# Building a binder against a Streptomyces UspA domain

A tryptophan juts from a helix of this target, a UspA domain-containing protein from Streptomyces, beside a stretch of loops that mix oily and charged side chains. Facing it is a 92-residue helical minibinder. Every structure and binding effect here comes from a model, and none is an experimental finding.

The target: MKDVITVGLDGTPESLSAARWAAHEARLRNARLRLLHSWVMLAPESSAHPVDERDQNYWPHRIMNEAREAVRAQEPDLPLEESLATKDPLEALEEAAGESDLMVLGSRDLGAVSRYVLGEIGLQIVAHTETPVVLVRNRQEPSATESDRDVVVGLSLHEPCEALLDFAFHSAARRRVTLRVVHGRHLPAHAYNRGGGVEPYVAEMTAKDAQRELAEALRPWRERFPEVRVAERVELESPAPALLRDAVEAGLLIVGRRHKRRMLAARIGHVVQAAVHHAPCPVAVVPHE

The starting binder: MKNKKEKNKELKKFIEILEIYFEKAIEIIKRIAKKIGNEKLVKKMIENLEQQIVDFKDIIYEYGDEEIQIQFYILMQSFLVQLNRILKKVEK

A model of the two together, with the target as the first chain:
Amino acid sequence: MKDVITVGLDGTPESLSAARWAAHEARLRNARLRLLHSWVMLAPESSAHPVDERDQNYWPHRIMNEAREAVRAQEPDLPLEESLATKDPLEALEEAAGESDLMVLGSRDLGAVSRYVLGEIGLQIVAHTETPVVLVRNRQEPSATESDRDVVVGLSLHEPCEALLDFAFHSAARRRVTLRVVHGRHLPAHAYNRGGGVEPYVAEMTAKDAQRELAEALRPWRERFPEVRVAERVELESPAPALLRDAVEAGLLIVGRRHKRRMLAARIGHVVQAAVHHAPCPVAVVPHE
Amino acid sequence: MKNKKEKNKELKKFIEILEIYFEKAIEIIKRIAKKIGNEKLVKKMIENLEQQIVDFKDIIYEYGDEEIQIQFYILMQSFLVQLNRILKKVEK
Repeated sequence: MKDVITVGLDGTPESLSAARWAAHEARLRNARLRLLHSWVMLAPESSAHPVDERDQNYWPHRIMNEAREAVRAQEPDLPLEESLATKDPLEALEEAAGESDLMVLGSRDLGAVSRYVLGEIGLQIVAHTETPVVLVRNRQEPSATESDRDVVVGLSLHEPCEALLDFAFHSAARRRVTLRVVHGRHLPAHAYNRGGGVEPYVAEMTAKDAQRELAEALRPWRERFPEVRVAERVELESPAPALLRDAVEAGLLIVGRRHKRRMLAARIGHVVQAAVHHAPCPVAVVPHE
Repeated sequence: MKNKKEKNKELKKFIEILEIYFEKAIEIIKRIAKKIGNEKLVKKMIENLEQQIVDFKDIIYEYGDEEIQIQFYILMQSFLVQLNRILKKVEK
């Protein structure tokens, strides 16, 4: 057990929002917060005008100081570590993720073209790490009620993942909010009529079966977390529209990713893509086996 | 609040740091070009980049406040990271 949450900083407003979110999460978990910034050192061997080391490190230190001040203003007593590194940022973040229980990164607004290094690197970390990653959007000020909003999880029953449910139930329990579980179930081919509509009886039976299977999968978790209110929902076909709709008023959207395979199957599935690119709330991507 | 003299001194120092960023980028581009064996094409690209550095300095002197400075820092860091990743690929 590491009891460490790491935030990757790159000087963007999104990474500062990530630092604030992570500070609150670290307090909820009784964890240490590690602020990490990694940059490319500017000491070319052949420079005619060598730059003083203090000048080269101005912005890295300013980035770190700004995040530290924001965290201290919000969580004065939180155990806090600062790490400045002059190595490849992807490499630094991967190493730090391996030393952490959670990694938190800033992410650009929906649909925006991002040139920030950490935004693109964040997607690569999500795809490769064995550590859960939370992506946080830019927000002006967190509202006092943002941490009181429900937690939403997208759950596949094809390959149920204890890691995903463990993350989701603990998140809801820490926040003392409802856990909303959304499960998507594909309809069989024979459910579709000639006009592209859905045969009502087949849809009804499919939803009923999925609901029963979902309830069975959640039973041991409800027993472990009797204090967590659970709202279950089955969606026919893709759960992504329902997840994105619920994310508008959610405090956290949780989706799973299969971390051991580079095959197309579960690695970046449609649901994870939709959440990462379109959800208006923080998104946790939890790797599972 | 800083007076005009202190602001100009910081701006000049920032521009010197930007120049070093561009020199670093050009160094990496030259190493990539050497590995892929097309130094003539890359030389023209480098000359264009050097002209853009001059243009950026003019913009920074006219409009460069601290917010703009950190935006350029972020942009240049992103560029250097991508260049280093490309170099790593071609050296394998």

Each round makes one or more swaps in the best design so far, which to begin with is the starting binder.

## The first helix and its neighbors

Say we give the binder tyrosine in place of Phe14 and arginine in place of Tyr21: gain, loss or no real change? A predicted loss. Phe14 grazes the target's Trp59, and Tyr21 rests against its Leu42. The variant cannot be placed reliably, so we can only guess that these spots dislike added polarity.

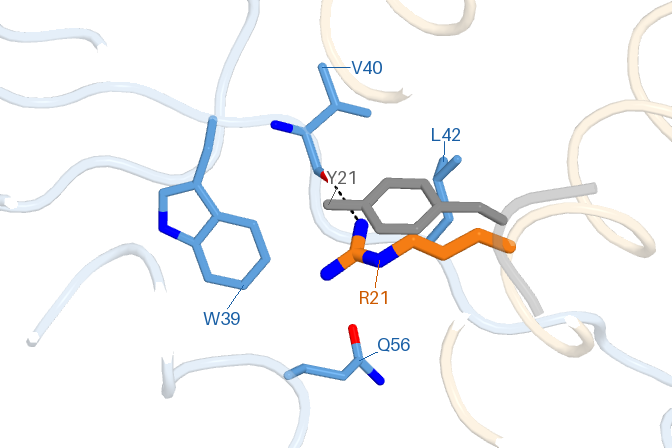
Arginine in place of Tyr21 near the target's Trp39, Val40 and Leu42, with the old side chain gray, the new one orange and target residues blue. These views use one predicted model apiece and draw its polar contacts as dashes; the text counts only contacts that most of the models share.

With glutamate in place of Lys24 and lysine in place of Tyr73, would binding suffer? Yes, badly, the model predicts. Lys24 only brushes the target, but Tyr73 hydrogen-bonds to the target's His37 and nestles against its Trp59, Pro60 and Ile63. Losing that ring is the likelier cause, though the swaps come together and the variant has no trustworthy pose.

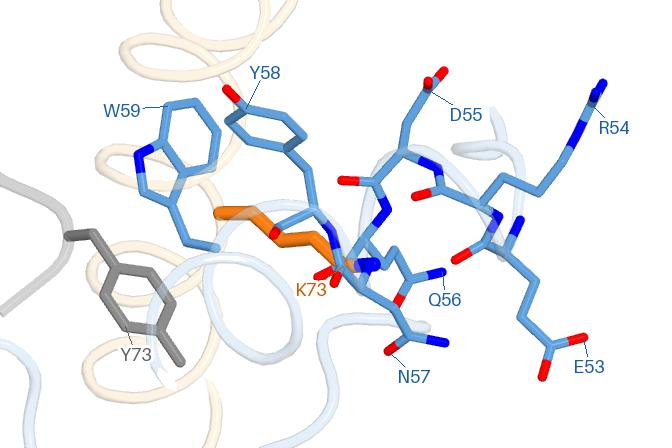
Lysine in place of Tyr73, laid onto the earlier pose, with the target's Glu53 through Trp59.

Does lysine in place of Glu23 damage binding? It doesn't; predicted binding is stable. The glutamate's hydrogen bond to the target's Ser47 disappears and the lysine finds no lasting partner, so that bond seems to count for little.

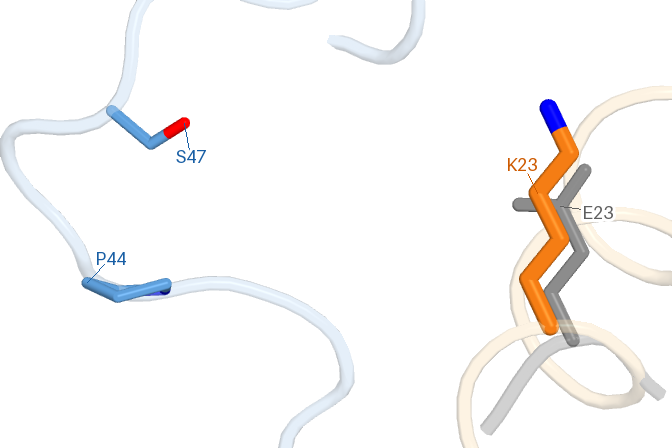
Lysine in place of Glu23, with the target's Pro44 and Ser47.

## Around the target's Val40 and Leu42

Is it worth putting tyrosine in place of both Leu80 and Arg85? Probably not; binding is predicted to fall. Tyr80 keeps the leucine's contact with the target's Val40, while Tyr85 leans on the target's Gln124 without the arginine's hydrogen bond. New contacts form elsewhere, but the binder's Tyr73 loses its bond to the target's His37. Perhaps the bulky rings disturb the fit.

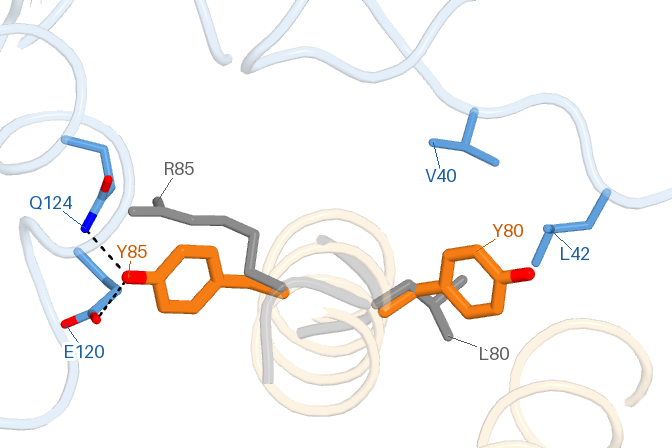
Tyrosines in place of Leu80 and Arg85 near the target's Val40 and Gln124, with the old binder laid onto the new pose.

How does a variant with lysine in place of Glu50 compare with the best design so far? It is predicted to bind far better, and we keep it. The glutamate, on the second helix, has no steady partner, and the lysine merely skims the target's Leu42.

The whole binder shifts, however. Its Val54 and Lys57 settle against the target's Leu42 and its Tyr61 against Trp59, while Ile17 and Ile20 on the first helix give up their contacts. The new seating may explain the gain, but the contacts don't show why reversing this charge brings it about.

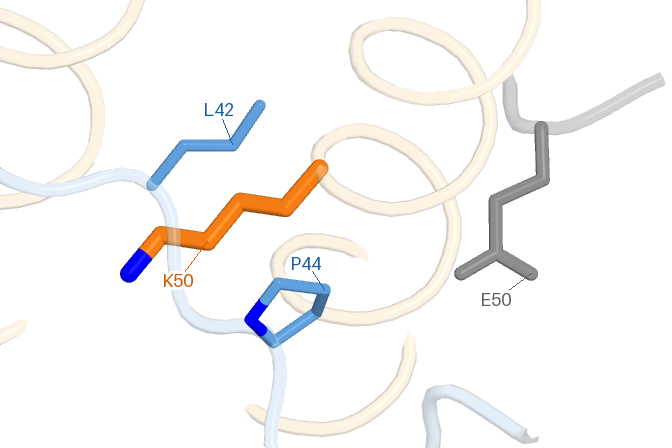
Lysine in place of Glu50 near the target's Leu42 and Pro44, with the old binder laid onto the new pose.

Would alanine in place of Glu19, together with leucine in place of Asn84, improve our binder? Yes, an improvement is predicted, and both swaps carry forward. Ala19 meets the target's Arg115, which Glu19 did not engage, and the binder's Glu16 and Glu23 form salt bridges to that arginine. Leu84 lies against the target's Asp88, whereas Asn84 only brushed its Val40. Closer packing may help at either spot, and we can't divide the credit.

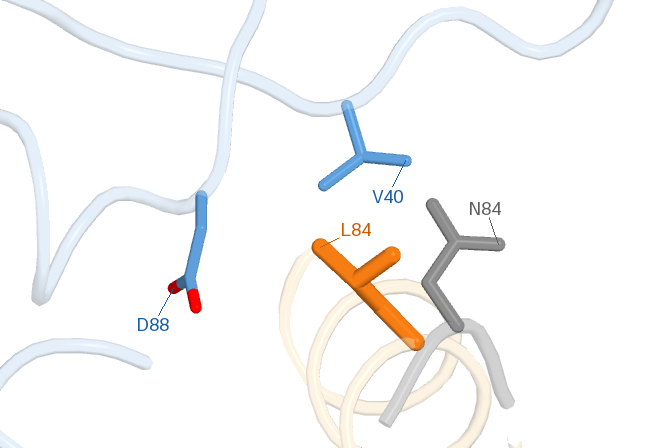
Leucine in place of Asn84, with the target's Val40 and Asp88.

Say we put isoleucine in place of Val54: gain, loss or no real change? No real change is predicted. Both branched, oily side chains touch the target's Leu42, and the extra carbon seems to add little.

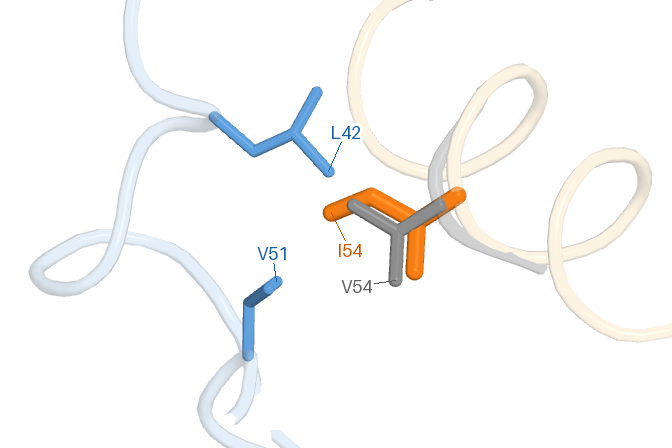
Isoleucine in place of Val54, with the target's Leu42 and Val51.

## The patch around the target's Trp59

With arginine in place of Ile70 and threonine in place of Val81, would binding suffer? No, it is expected to hold steady. Ile70 sits against the target's Trp59 and Ile63. Arginine keeps the first contact and bonds to the target's Gly11 backbone and Glu66, but comes close to its similarly charged Arg62. Thr81 only grazes the target's Pro89 and Val117, where valine sat snugly. Gains and losses may cancel.

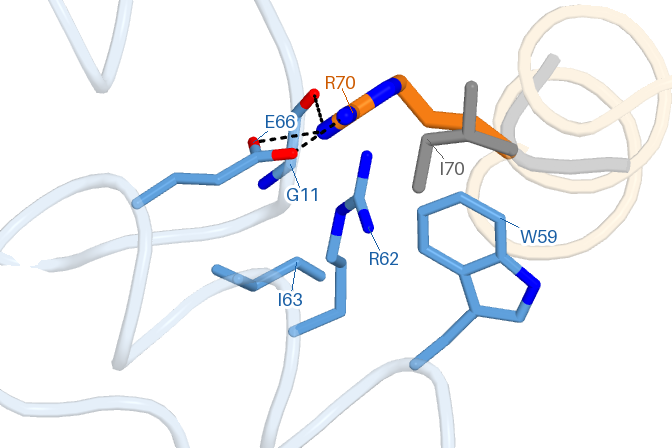
Arginine in place of Ile70, with the target's Gly11, Trp59, Arg62, Ile63 and Glu66.

Does isoleucine in place of Val54, paired with arginine in place of Ile70, damage binding? It doesn't; modelled binding stays level. Ile54 now reaches the target's Pro44 and Val51 as well as Leu42, and Arg70 makes the same trade as before. Touching more of the target brings no evident benefit.

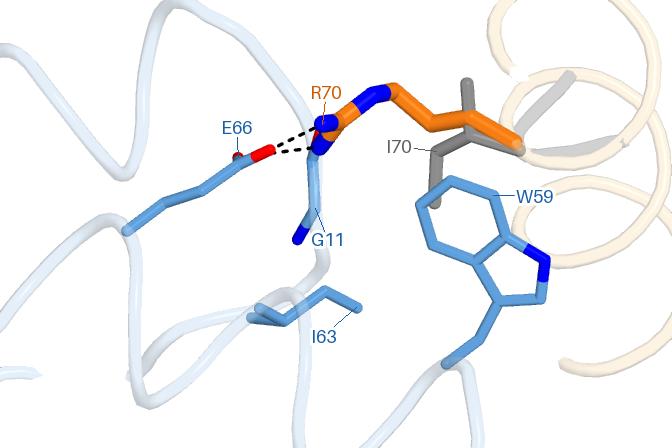
Arginine in place of Ile70, with the target's Gly11, Trp59, Ile63 and Glu66.

Is arginine in place of Ile70 worth having by itself? Not for binding; no change is expected. Its hydrogen bond and salt bridge plausibly just offset the lost contact with the target's Ile63 and the repulsion from its Arg62.

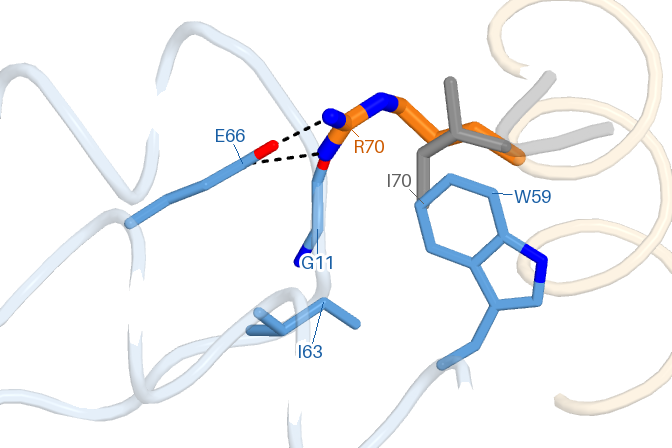
Arginine in place of Ile70 as a lone swap, near the target's Gly11, Trp59, Ile63 and Glu66.

How does asparagine in place of Tyr61 compare with the best design so far? The two match closely in predicted affinity. The ring's contact with the target's Trp59 goes, as does the hydrogen bond from the binder's Gln69 to that tryptophan, and asparagine just brushes the target's Asp55. This ring appears dispensable.

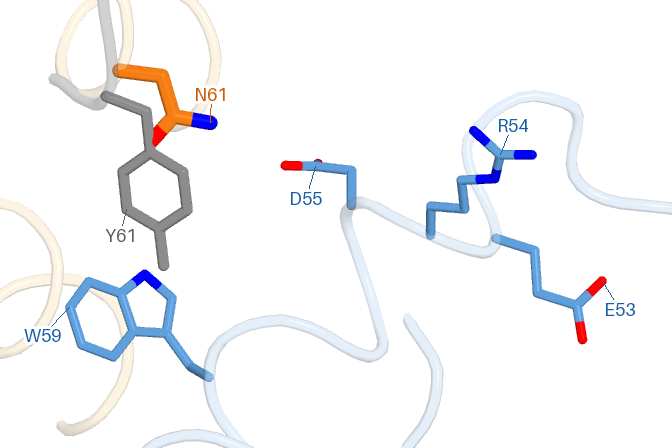
Asparagine in place of Tyr61, with the target's Asp55 and Trp59.

## The target's Arg115 loop and the first helix

Would lysine in place of Glu23, plus arginine in place of Ile70, improve our binder? No, the model calls it a lateral move. Arg70 behaves as before, and Lys23 finds no regular partner. The target's Arg115 loses its salt bridges to the binder's positions 16 and 23, along with its contacts to Ala19 and Ser78, which suggests these links are not essential.

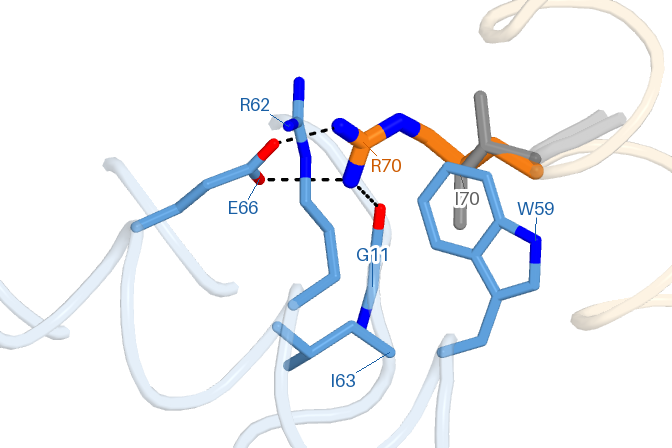
Arginine in place of Ile70, near the target's Gly11, Trp59, Arg62, Ile63 and Glu66.

Say we put methionine in place of Gln77 and aspartate in place of Ser78: gain, loss or no real change? A large predicted loss. Methionine still touches the target's Trp39 but cannot repeat the glutamine's hydrogen bond to the Val40 backbone. Ser78 bonds to the target's Ser114 backbone and fits against its Arg115 and Tyr116; aspartate instead sets a charge beside the oily Val117.

The first helix also lets go of the target's Arg115, but the previous round tolerates that. The lost backbone bonds or the awkward charge are likelier causes, though neither swap is tested alone.

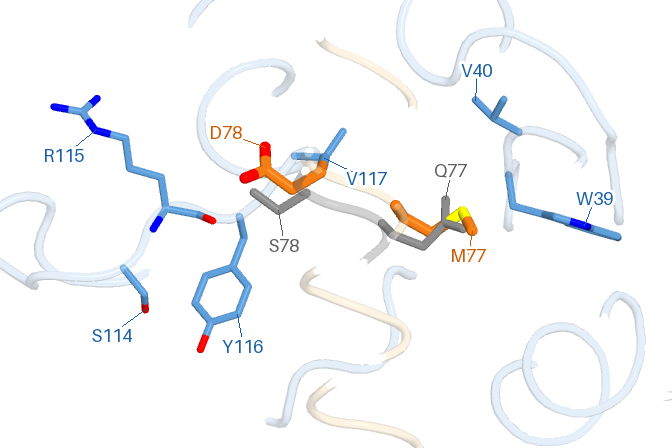
Methionine in place of Gln77 and aspartate in place of Ser78, with the target's Trp39, Val40 and Ser114 through Val117.

With arginine in place of Lys12, would binding suffer? No, it holds steady in the model. The charge is unchanged, and neither side chain keeps in touch with the target.

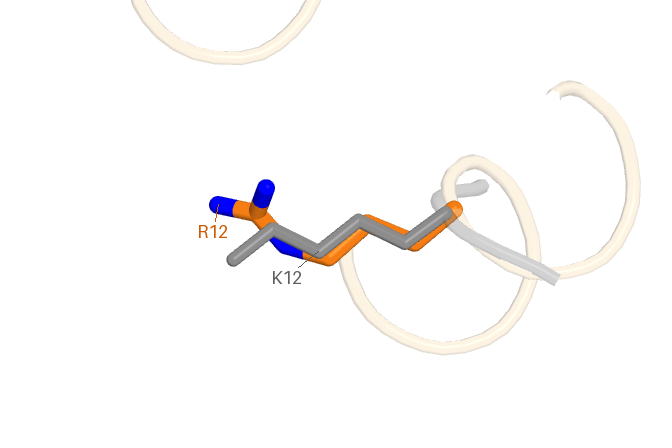
Arginine in place of Lys12, with no target residue close enough to draw.

## Along the third helix

Does glycine in place of the binder's Glu66 damage binding? It does; predicted binding falls sharply. The glutamate hydrogen-bonds to the target's Tyr58, lies against Trp59 and forms a salt bridge with Arg62. Glycine manages only a backbone hydrogen bond to Arg62, and the binder shifts, its first helix leaving the target's Arg115 for Asp55 and Trp59. The glutamate probably anchors the pose, and glycine may also loosen the helix.

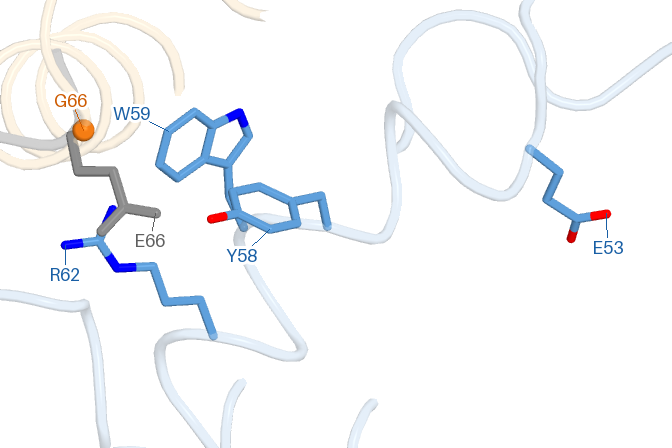
Glycine in place of the binder's Glu66, with the target's Tyr58, Trp59 and Arg62.

Are serine in place of Val81 and phenylalanine in place of Leu84 worth it? Probably not; weaker binding is predicted. Serine trades the valine's contacts with the target's Pro89 and Val117 for a hydrogen bond to its Asp88. Phenylalanine touches that aspartate as leucine did, but the binder's Lys88 loses its salt bridge to it. Since threonine at 81 is tolerated alongside Arg70, serine may be too small, or the ring too large.

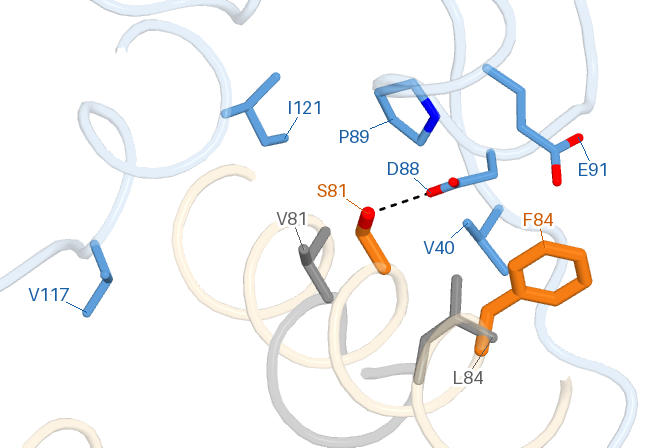
Serine in place of Val81 and phenylalanine in place of Leu84, with the target's Asp88, Pro89 and Val117.

How does glutamine in place of Tyr73 compare with the best design so far? It falls short in predicted affinity. Glutamine still reaches the target's Trp59 but loses His37, hydrogen bond included, along with Pro60 and Ile63. A slim, flexible chain apparently cannot fill this space as the ring does, which also fits the earlier result involving lysine here.

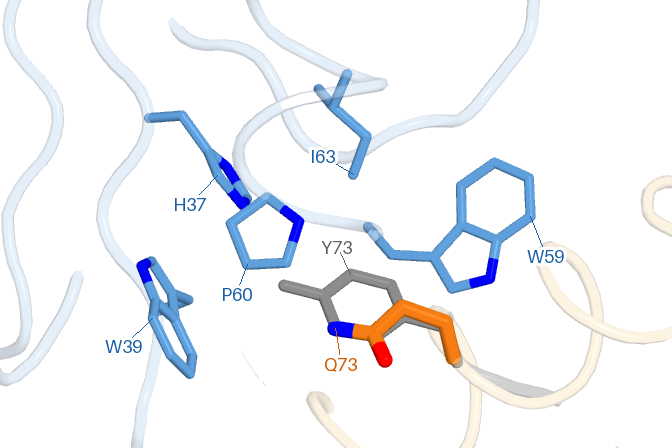
Glutamine in place of Tyr73, with the target's His37, Trp39, Trp59, Pro60 and Ile63.

## What this target wants

The best design overall has alanine in place of Glu19, lysine in place of Glu50 and leucine in place of Asn84. It is predicted to bind far better than the starting binder, with a confidently modelled interface.

Its sequence: MKNKKEKNKELKKFIEILAIYFEKAIEIIKRIAKKIGNEKLVKKMIENLKQQIVDFKDIIYEYGDEEIQIQFYILMQSFLVQLLRILKKVEK

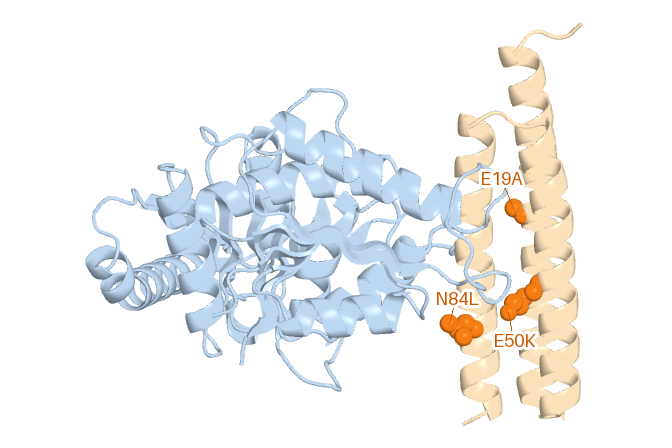
The final complex, with the target pale blue, the binder pale orange and side chains that differ from the start as orange spheres.

The predictions favor an interface carried by the binder's third helix. They call for glutamate at 66, facing the target's Tyr58 and Arg62, and tyrosine at 73, among its His37, Trp59, Pro60 and Ile63. On evidence from paired swaps, they also favor glutamine at 77 and serine at 78 for bonding to the target's backbone, and medium-sized oily side chains at 80, 81 and 84.

Elsewhere on the binder, they favor lysine over glutamate at 50, with the second helix seated against the target's Leu42, and alanine at 19 in company with Leu84. Positions 12, 23, 54, 61 and 70 tolerate the alternatives tried. The models argue against stripping the side chain from 66 or the ring from 73, and suggest caution with methionine at 77 alongside aspartate at 78, or with the pairs that bring aromatic rings to 80, 84 and 85.